Engineer: The target is a DUF4468 domain-containing protein from Fluviicola: MILTKKKLLIFGICLMSLNGLNAQEVIKYNGKSITIQGPKCFSMEINGTTLEYHQKIVDTDLYSTVVRKRSDGVVREVTVRKVSVKVITDTGFRIDYLNTYGEVYSCTILTDIDKVISTVYEGSKIGNNRETNLTIYFSDKQQLTDFIAEIKKKRGF

The starting design is a 91-residue minibinder: MSEELERTFRNLMDYLNEMGEDPEFKEKISDVIARALAILNLREDAKRAEELDNEDEEFTEDEIFEVFKEEARKEGISERVIERFERMRRR

Computed backbone of the complex, before any changes:
Amino acid sequence: MILTKKKLLIFGICLMSLNGLNAQEVIKYNGKSITIQGPKCFSMEINGTTLEYHQKIVDTDLYSTVVRKRSDGVVREVTVRKVSVKVITDTGFRIDYLNTYGEVYSCTILTDIDKVISTVYEGSKIGNNRETNLTIYFSDKQQLTDFIAEIKKKRGF
Amino acid sequence: MSEELERTFRNLMDYLNEMGEDPEFKEKISDVIARALAILNLREDAKRAEELDNEDEEFTEDEIFEVFKEEARKEGISERVIERFERMRRR
């Protein structure tokens, strides 16, 4: 870990550790801190609102987060969807192409029962729901392909 | 509304299970359902952005089924099969 260029290497390792902690995006929204798992994989604009899609697998939990914000960056709503890869079916791992709101590649993940947990942060309100499916969206097909491969690996396909 | 979308697709999966056990047929229809969900989930996300401005709209079962049927036709699902789904949802 820390080596012969000790001062610079220690400093570099600490910065990488801090960067690892900061790899998660934290949004302050109406007095709450919301942790955004994963990088922005797709975005679209609908009337003055930008929708940003963040997707990542943390351990065996798949997270898909949609942040809705105005063009000036003000967050209006955050939806966090979470499902364990252990409960998804082995069907439907097909990549679809859509172009209604710009080019996007998608994969719809199904569960046998309502195991997708959806949490919506809208102003001061927090809503929770259970859903049977989750569609993930990527502007880059290869990134989606790699993401699907990671799902399969962690599920044990 | 995500409740109507959820209920309709849950019903679609139930109808599929009632129709038989041919794995190739089930996989093909599941792929159609998955694509319809991808389309409708994206449209629902867009509608939510519009609602944040002023408007409040939900997909009806009819609207959801129209997307399902159109995508099924694109995948070569026969009108006879599509009509069976229509009959099952109306019973």
């Amino acid at each position: 870990m820390i080596l012969t260029k000790k001062k610079l290497l220690i400093f570099g390792i600490c910065l990488m550790s801090l960067n690892g902690l900061n790899a998660q995006e934290v949004i302050k929204y109406n007095g709450k801190s919301i942790t955004i798992q994963g990088p922005k994989c797709f975005s679209m604009e609908i009337n003055g609102t930008t929708l940003e899609y963040h997707q990542k697998i943390v351990d065996t939990d798949l997270y898909s987060t949609v942040v809705r914000k105005r063009s000036d960056g003000v967050v209006r709503e955050v939806t966090v969807r979470k499902v364990s890869v252990k409960v998804i079916t082995d069907t439907g791992f097909r990549i679809d192409y859509l172009n209604t709101y710009g080019e996007v590649y998608s994969c719809t993940i199904l569960t046998d029962i309502d195991k997708v947990i959806s949490t919506v942060y809208e102003g001061s309100k927090i809503g929770n729901n259970r859903e049977t499916n989750l569609t993930i969206y990527f502007s880059d097909k290869q990134q989606l392909t790699d993401f699907i491969a990671e799902i399969k690996k962690k599920r044990g396909f | 509304m995500s409740e109507e979308l959820e209920r309709t697709f849950r019903n679609l999966m139930d109808y599929l299970n009632e129709m038989g056990e041919d794995p190739e047929f089930k996989e093909k229809i599941s792929d159609v359902i998955a694509r319809a969900l991808a389309i409708l989930n994206l449209r629902e996300d867009a509608k939510r952005a519009e609602e944040l401005d002023n408007e409040d709209e939900e997909f009806t079962e009819d609207e959801i089924f129209e997307v399902f049927k159109e995508e099924a036709r694109k995948e070569g699902i026969s009108e006879r099969v599509i009509e069976r789904f229509e009959r099952m949802r109306r019973r």

Where do they meet?

Analyst: The binder's second helix lies across the target's strands and adjoining loops. Its middle meets nonpolar and aromatic target residues, including M44, I46, L98, Y101 and Y137. Salt bridges flank this patch, with target R94 and D96 at one end and R68, R76 and E77 at the other. Structures and outcomes alike are computed, so a model's assessment of the interface, not a measurement, settles each comparison.

Engineer: What does A38S do, in the middle of that helix?

Analyst: Predicted binding is essentially unchanged. Serine keeps alanine's backbone hydrogen bond to target Y137 and adds hydrogen bonds to target S106 and T108. These may only repay the cost of taking a hydroxyl out of water. The start remains the running best.

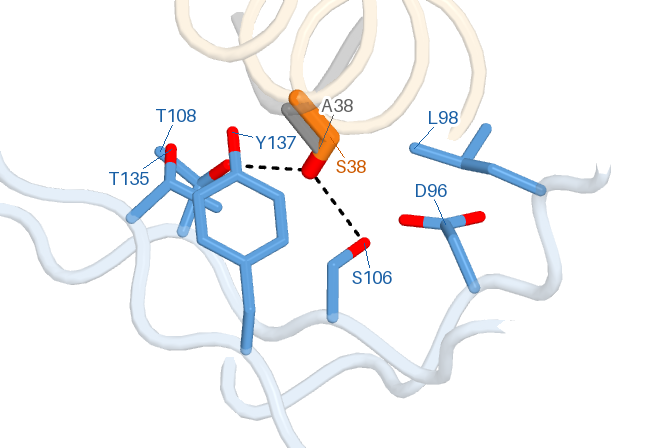
A38S near target S106, T108 and Y137, with the old side chain gray, the new one orange and target residues blue. Only one of the repeated predictions is pictured each time, with dashes for its possible hydrogen bonds; only those that persist from model to model count as bonds in the text.

Engineer: And R35W, a turn earlier?

Analyst: It comes out behind in the prediction. Tryptophan rests against target D96 and L98, but gives up arginine's salt bridge to D96 and hydrogen bond to the target's Y97 backbone. Binder D45 also loses its salt bridge to target R68, so the bulky ring may shift the helix.

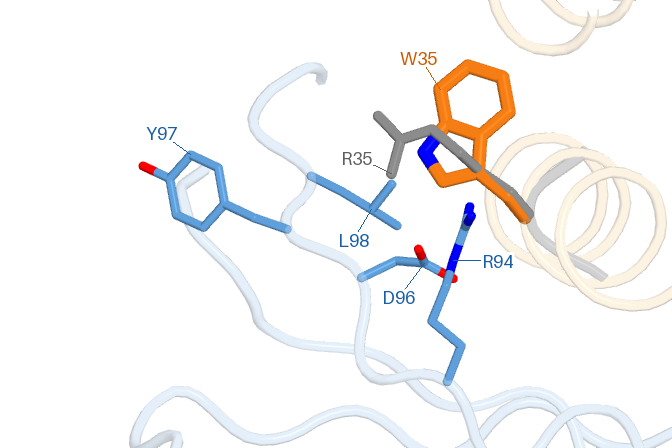
R35W beside target D96, Y97 and L98.

Engineer: How does A38Q fare?

Analyst: Predicted binding is sharply reduced, and the binder no longer has a reliable placement. Alanine sits close to the target's sheet, so glutamine probably lacks room.

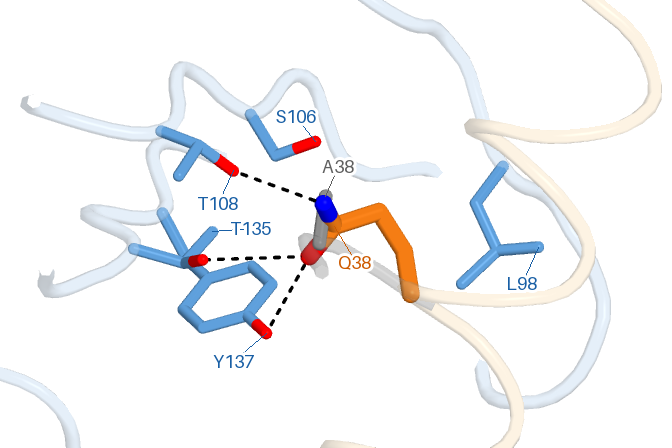
A38Q with target S106, T108 and Y137.

Engineer: What about S2Q, near the binder's N terminus?

Analyst: The predicted effect is neutral. Serine has no consistent partner, while glutamine touches target E131, a peripheral contact that seems to add little.

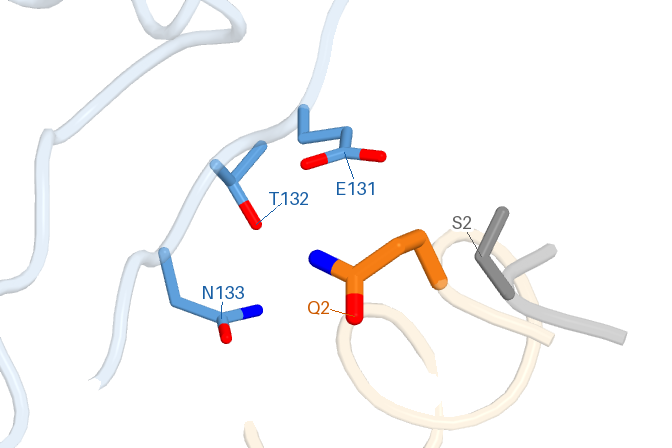
S2Q near target E131, T132 and N133, with the old binder superimposed on the new pose.

Engineer: Suppose one step combines A38V and D53Q?

Analyst: The pair falls far behind in the prediction, with no dependable bound arrangement. Branched valine may crowd the sheet, and glutamine removes the charge that binder D53, in a loop, pairs with target R76. This step cannot separate the two effects.

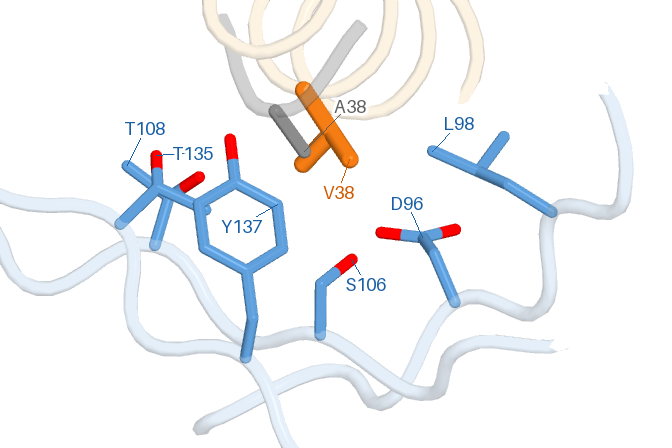
A38V among target L98, S106, T108 and Y137.

Engineer: What happens with A38F alone?

Analyst: It underperforms badly in silico. The complex is too uncertain to read contacts from, but a nonpolar ring apparently cannot substitute for alanine's methyl group, which points to size as the problem.

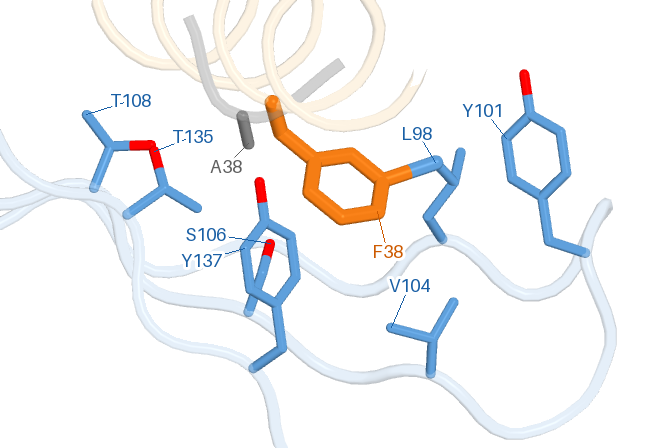
A38F with target L98, V104, S106 and Y137.

Engineer: And A38Y?

Analyst: The predicted effect is strongly negative, again without a trustworthy pose. Tyrosine has a hydroxyl, as serine does, but carries it on a ring that presumably cannot fit where alanine sits.

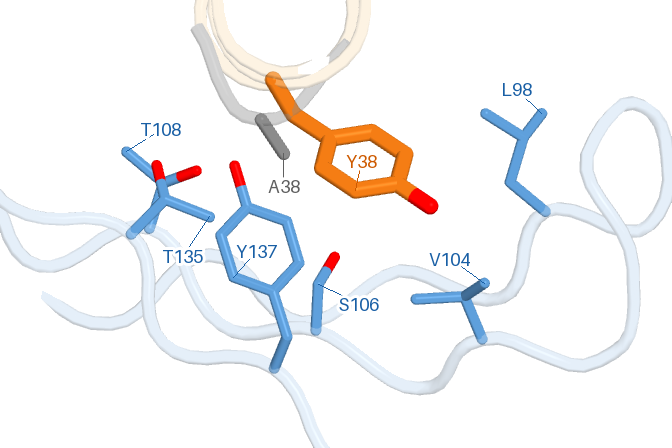
A38Y near target S106, T108, T135 and Y137.

Engineer: What does L42F do, a turn further along?

Analyst: Predicted binding is reduced. Leucine nestles against target M44, Y101 and Y137, and phenylalanine also reaches target F42, I46, L51 and Y53. However, binder I39 loses target L98, binder A46 loses target I46, and binder R35 loses its hydrogen bond to target Y97. The ring seems to gain contacts at its neighbours' expense.

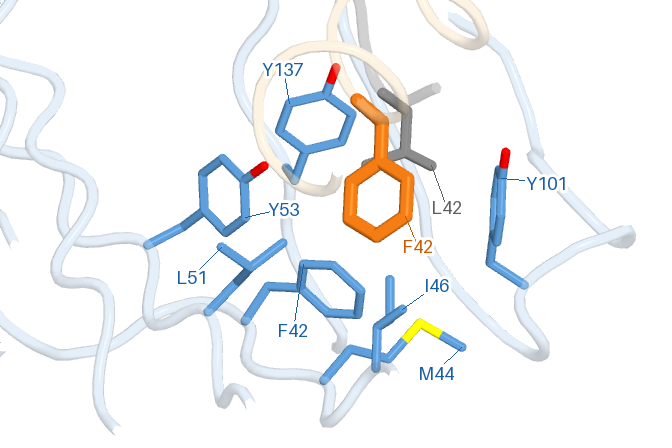
Binder L42F among target F42, M44, Y53, Y101 and Y137.

Engineer: How about A46K, on the same face?

Analyst: That replacement underperforms in silico. Lysine touches target I46 and Y101 just as alanine does, and binder F9 gains contact with target L110, so the contacts don't explain the loss. A charge beside this nonpolar surface may be costly.

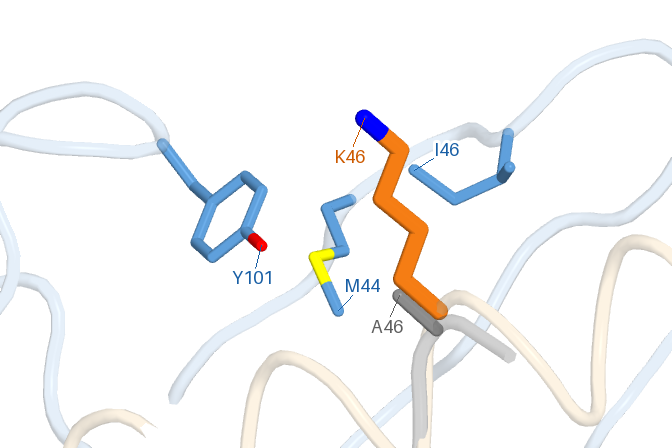
Binder A46K beside target M44, I46 and Y101.

Engineer: What is the result for A38R?

Analyst: It comes out far behind in the prediction, with no settled binding mode. Although the acidic target D96 is nearby, arginine is probably much too large for alanine's space.

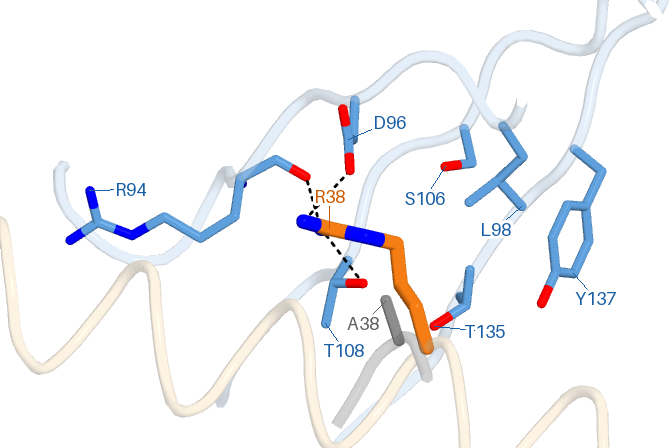
A38R with target D96, S106, T108 and Y137.

Engineer: And L42I?

Analyst: It runs about level in silico. Isoleucine preserves leucine's packing and the backbone hydrogen bond to target Y137, adding a contact with target F42. An aliphatic side chain of the same size appears acceptable, but the running best keeps leucine.

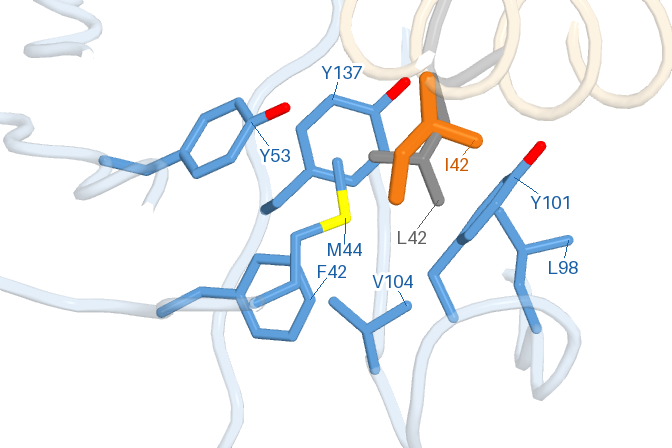
Binder L42I among target F42, M44, Y101 and Y137.

Engineer: What follows from I39S, also on the second helix?

Analyst: The predicted effect is negative. Isoleucine lies against target L98, which serine only grazes, and binder L37 loses contact with target N133. A small polar group likely leaves L98 poorly covered.

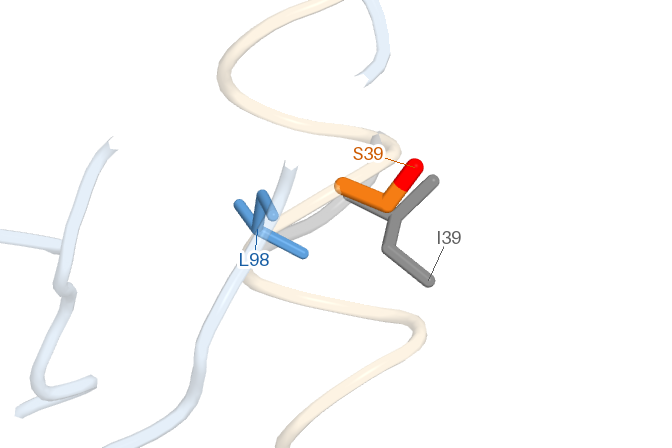
I39S next to target L98.

Engineer: How does R35M compare?

Analyst: Predicted binding is about the same. Methionine still leans on target D96, without the salt bridge or the hydrogen bond to target Y97. Those polar contacts therefore look dispensable, suggesting that tryptophan's difficulty is its shape.

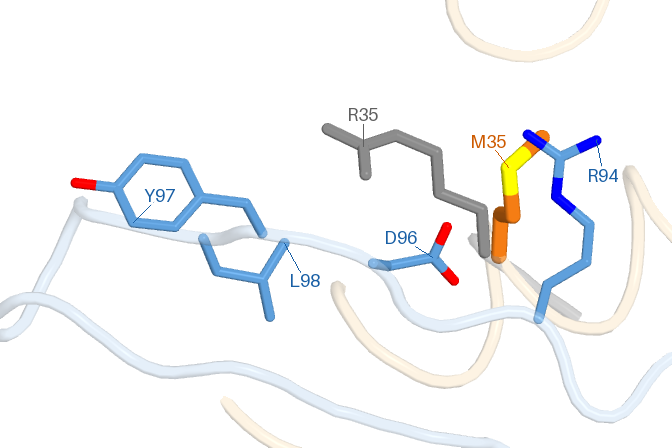
R35M beside target D96, Y97 and L98.

Engineer: And L42D?

Analyst: Predicted binding is greatly reduced, and no reliable pose emerges. Aspartate would put a short, charged group where leucine meets target M44, Y101 and Y137, probably sacrificing packing while burying a charge.

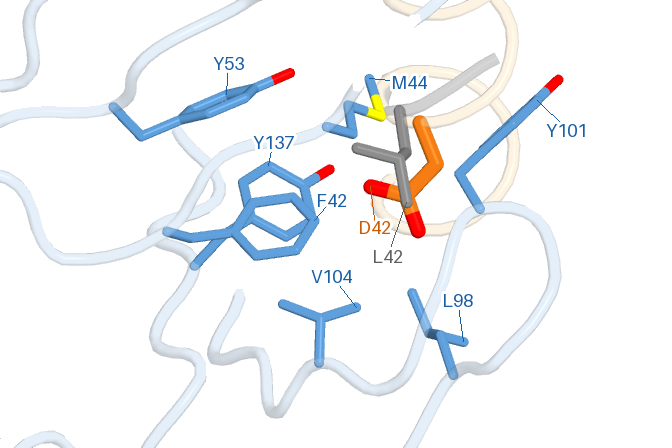
L42D overlaid on the earlier design's pose, near target M44, Y101 and Y137.

Engineer: What about A34V together with A38R?

Analyst: They underperform severely in silico, leaving the binder's placement uncertain. Binder A34 normally sits against target T108 and hydrogen bonds to it through the backbone. Since A38R alone falls far behind too, this step says little about valine.

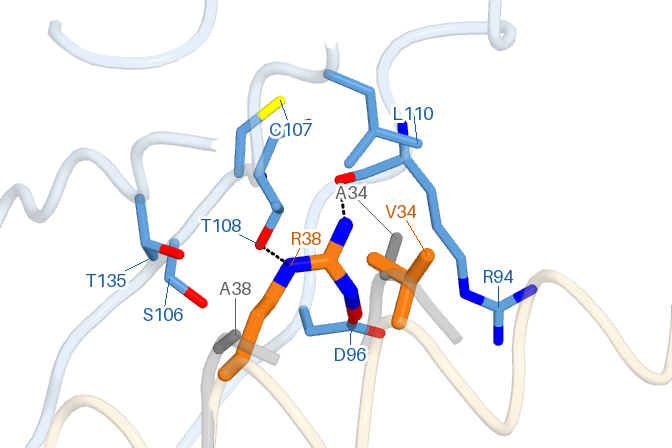
A34V and A38R with target R94, D96, S106 and T108.

Engineer: What does E50L do, at the end of the second helix?

Analyst: Predicted binding is improved, and this becomes the running best. Both side chains touch target I46, but leucine offers it a nonpolar partner, a plausible reason for the gain. That comes despite binder N41 losing its hydrogen bond to target N133, binder D45 its salt bridge to target R68, and binder A46 its contact with target I46.

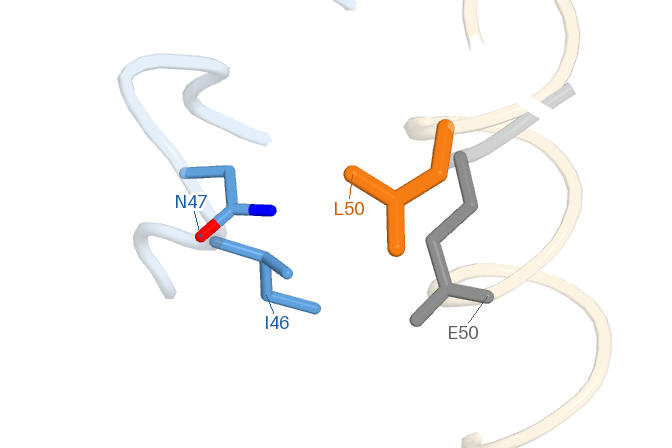
E50L beside target I46 and N47.

Engineer: With L50 carried forward, how does R48Y fare?

Analyst: The prediction barely moves. Arginine's salt bridges with target E77 and E122 give way to tyrosine packing against target E77 and K125, while binder E6 gains a salt bridge to target K115. The exchanges may balance, and R48 stays.

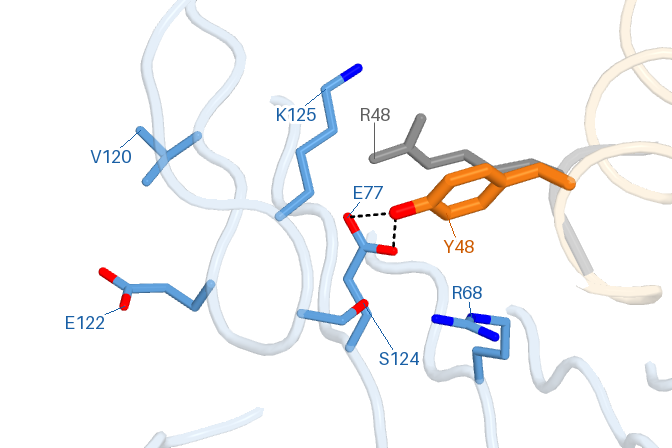
R48Y near target E77, E122 and K125.

Engineer: And T8V in the first helix, with K47R in the second?

Analyst: The pair comes out ahead in the prediction and becomes the running best. Neither position consistently touches the target, before or after. Binder A46 regains target I46, while binder R48 approaches the like-charged target K125. The contacts offer no clear explanation, and neither replacement can be credited alone.

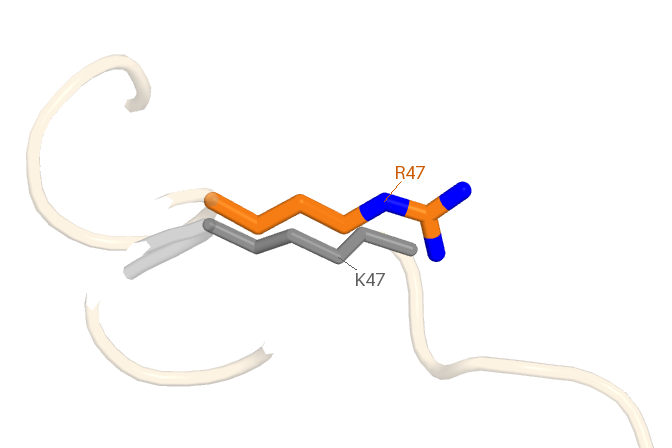
K47R, with no target residue close enough to be drawn.

Engineer: Which design is best overall?

Analyst: The one carrying T8V, K47R and E50L, which has a confidently modelled interface and much better predicted binding than the start: MSEELERVFRNLMDYLNEMGEDPEFKEKISDVIARALAILNLREDARRALELDNEDEEFTEDEIFEVFKEEARKEGISERVIERFERMRRR

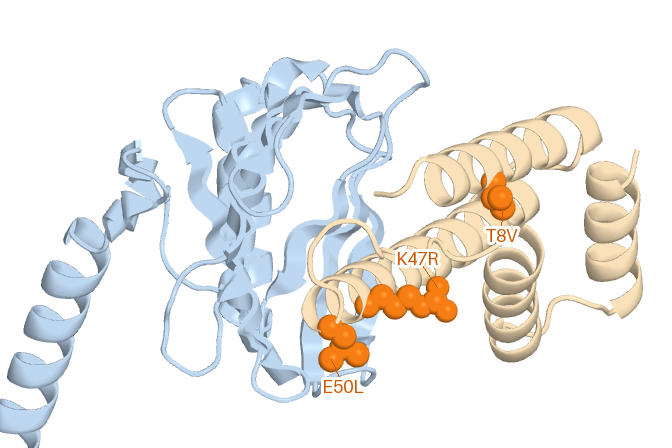
The whole final complex, with the target pale blue, the binder pale orange and side chains that differ from the start as orange spheres.

Engineer: So what does this target want from a binder?

Analyst: The predictions favor a helix lying close against the sheet, with a very small residue, alanine or serine, at binder position 38. They favor nonpolar side chains along that face: isoleucine at 39 for target L98, leucine or isoleucine at 42 for target M44, Y101 and Y137, and alanine at 46 with leucine at 50 around target I46. Binder position 35 accepts flexible arginine or methionine, and 48 accepts arginine or tyrosine, so their salt bridges appear optional. Binder D31, A34, D45 and A49 also hold contacts, though their preferences remain open.

On the binder, the predictions argue against larger residues at 38, phenylalanine or aspartate at 42, tryptophan at 35, serine at 39 and lysine at 46. Matching the size and polarity of each spot appears to matter more than adding contacts.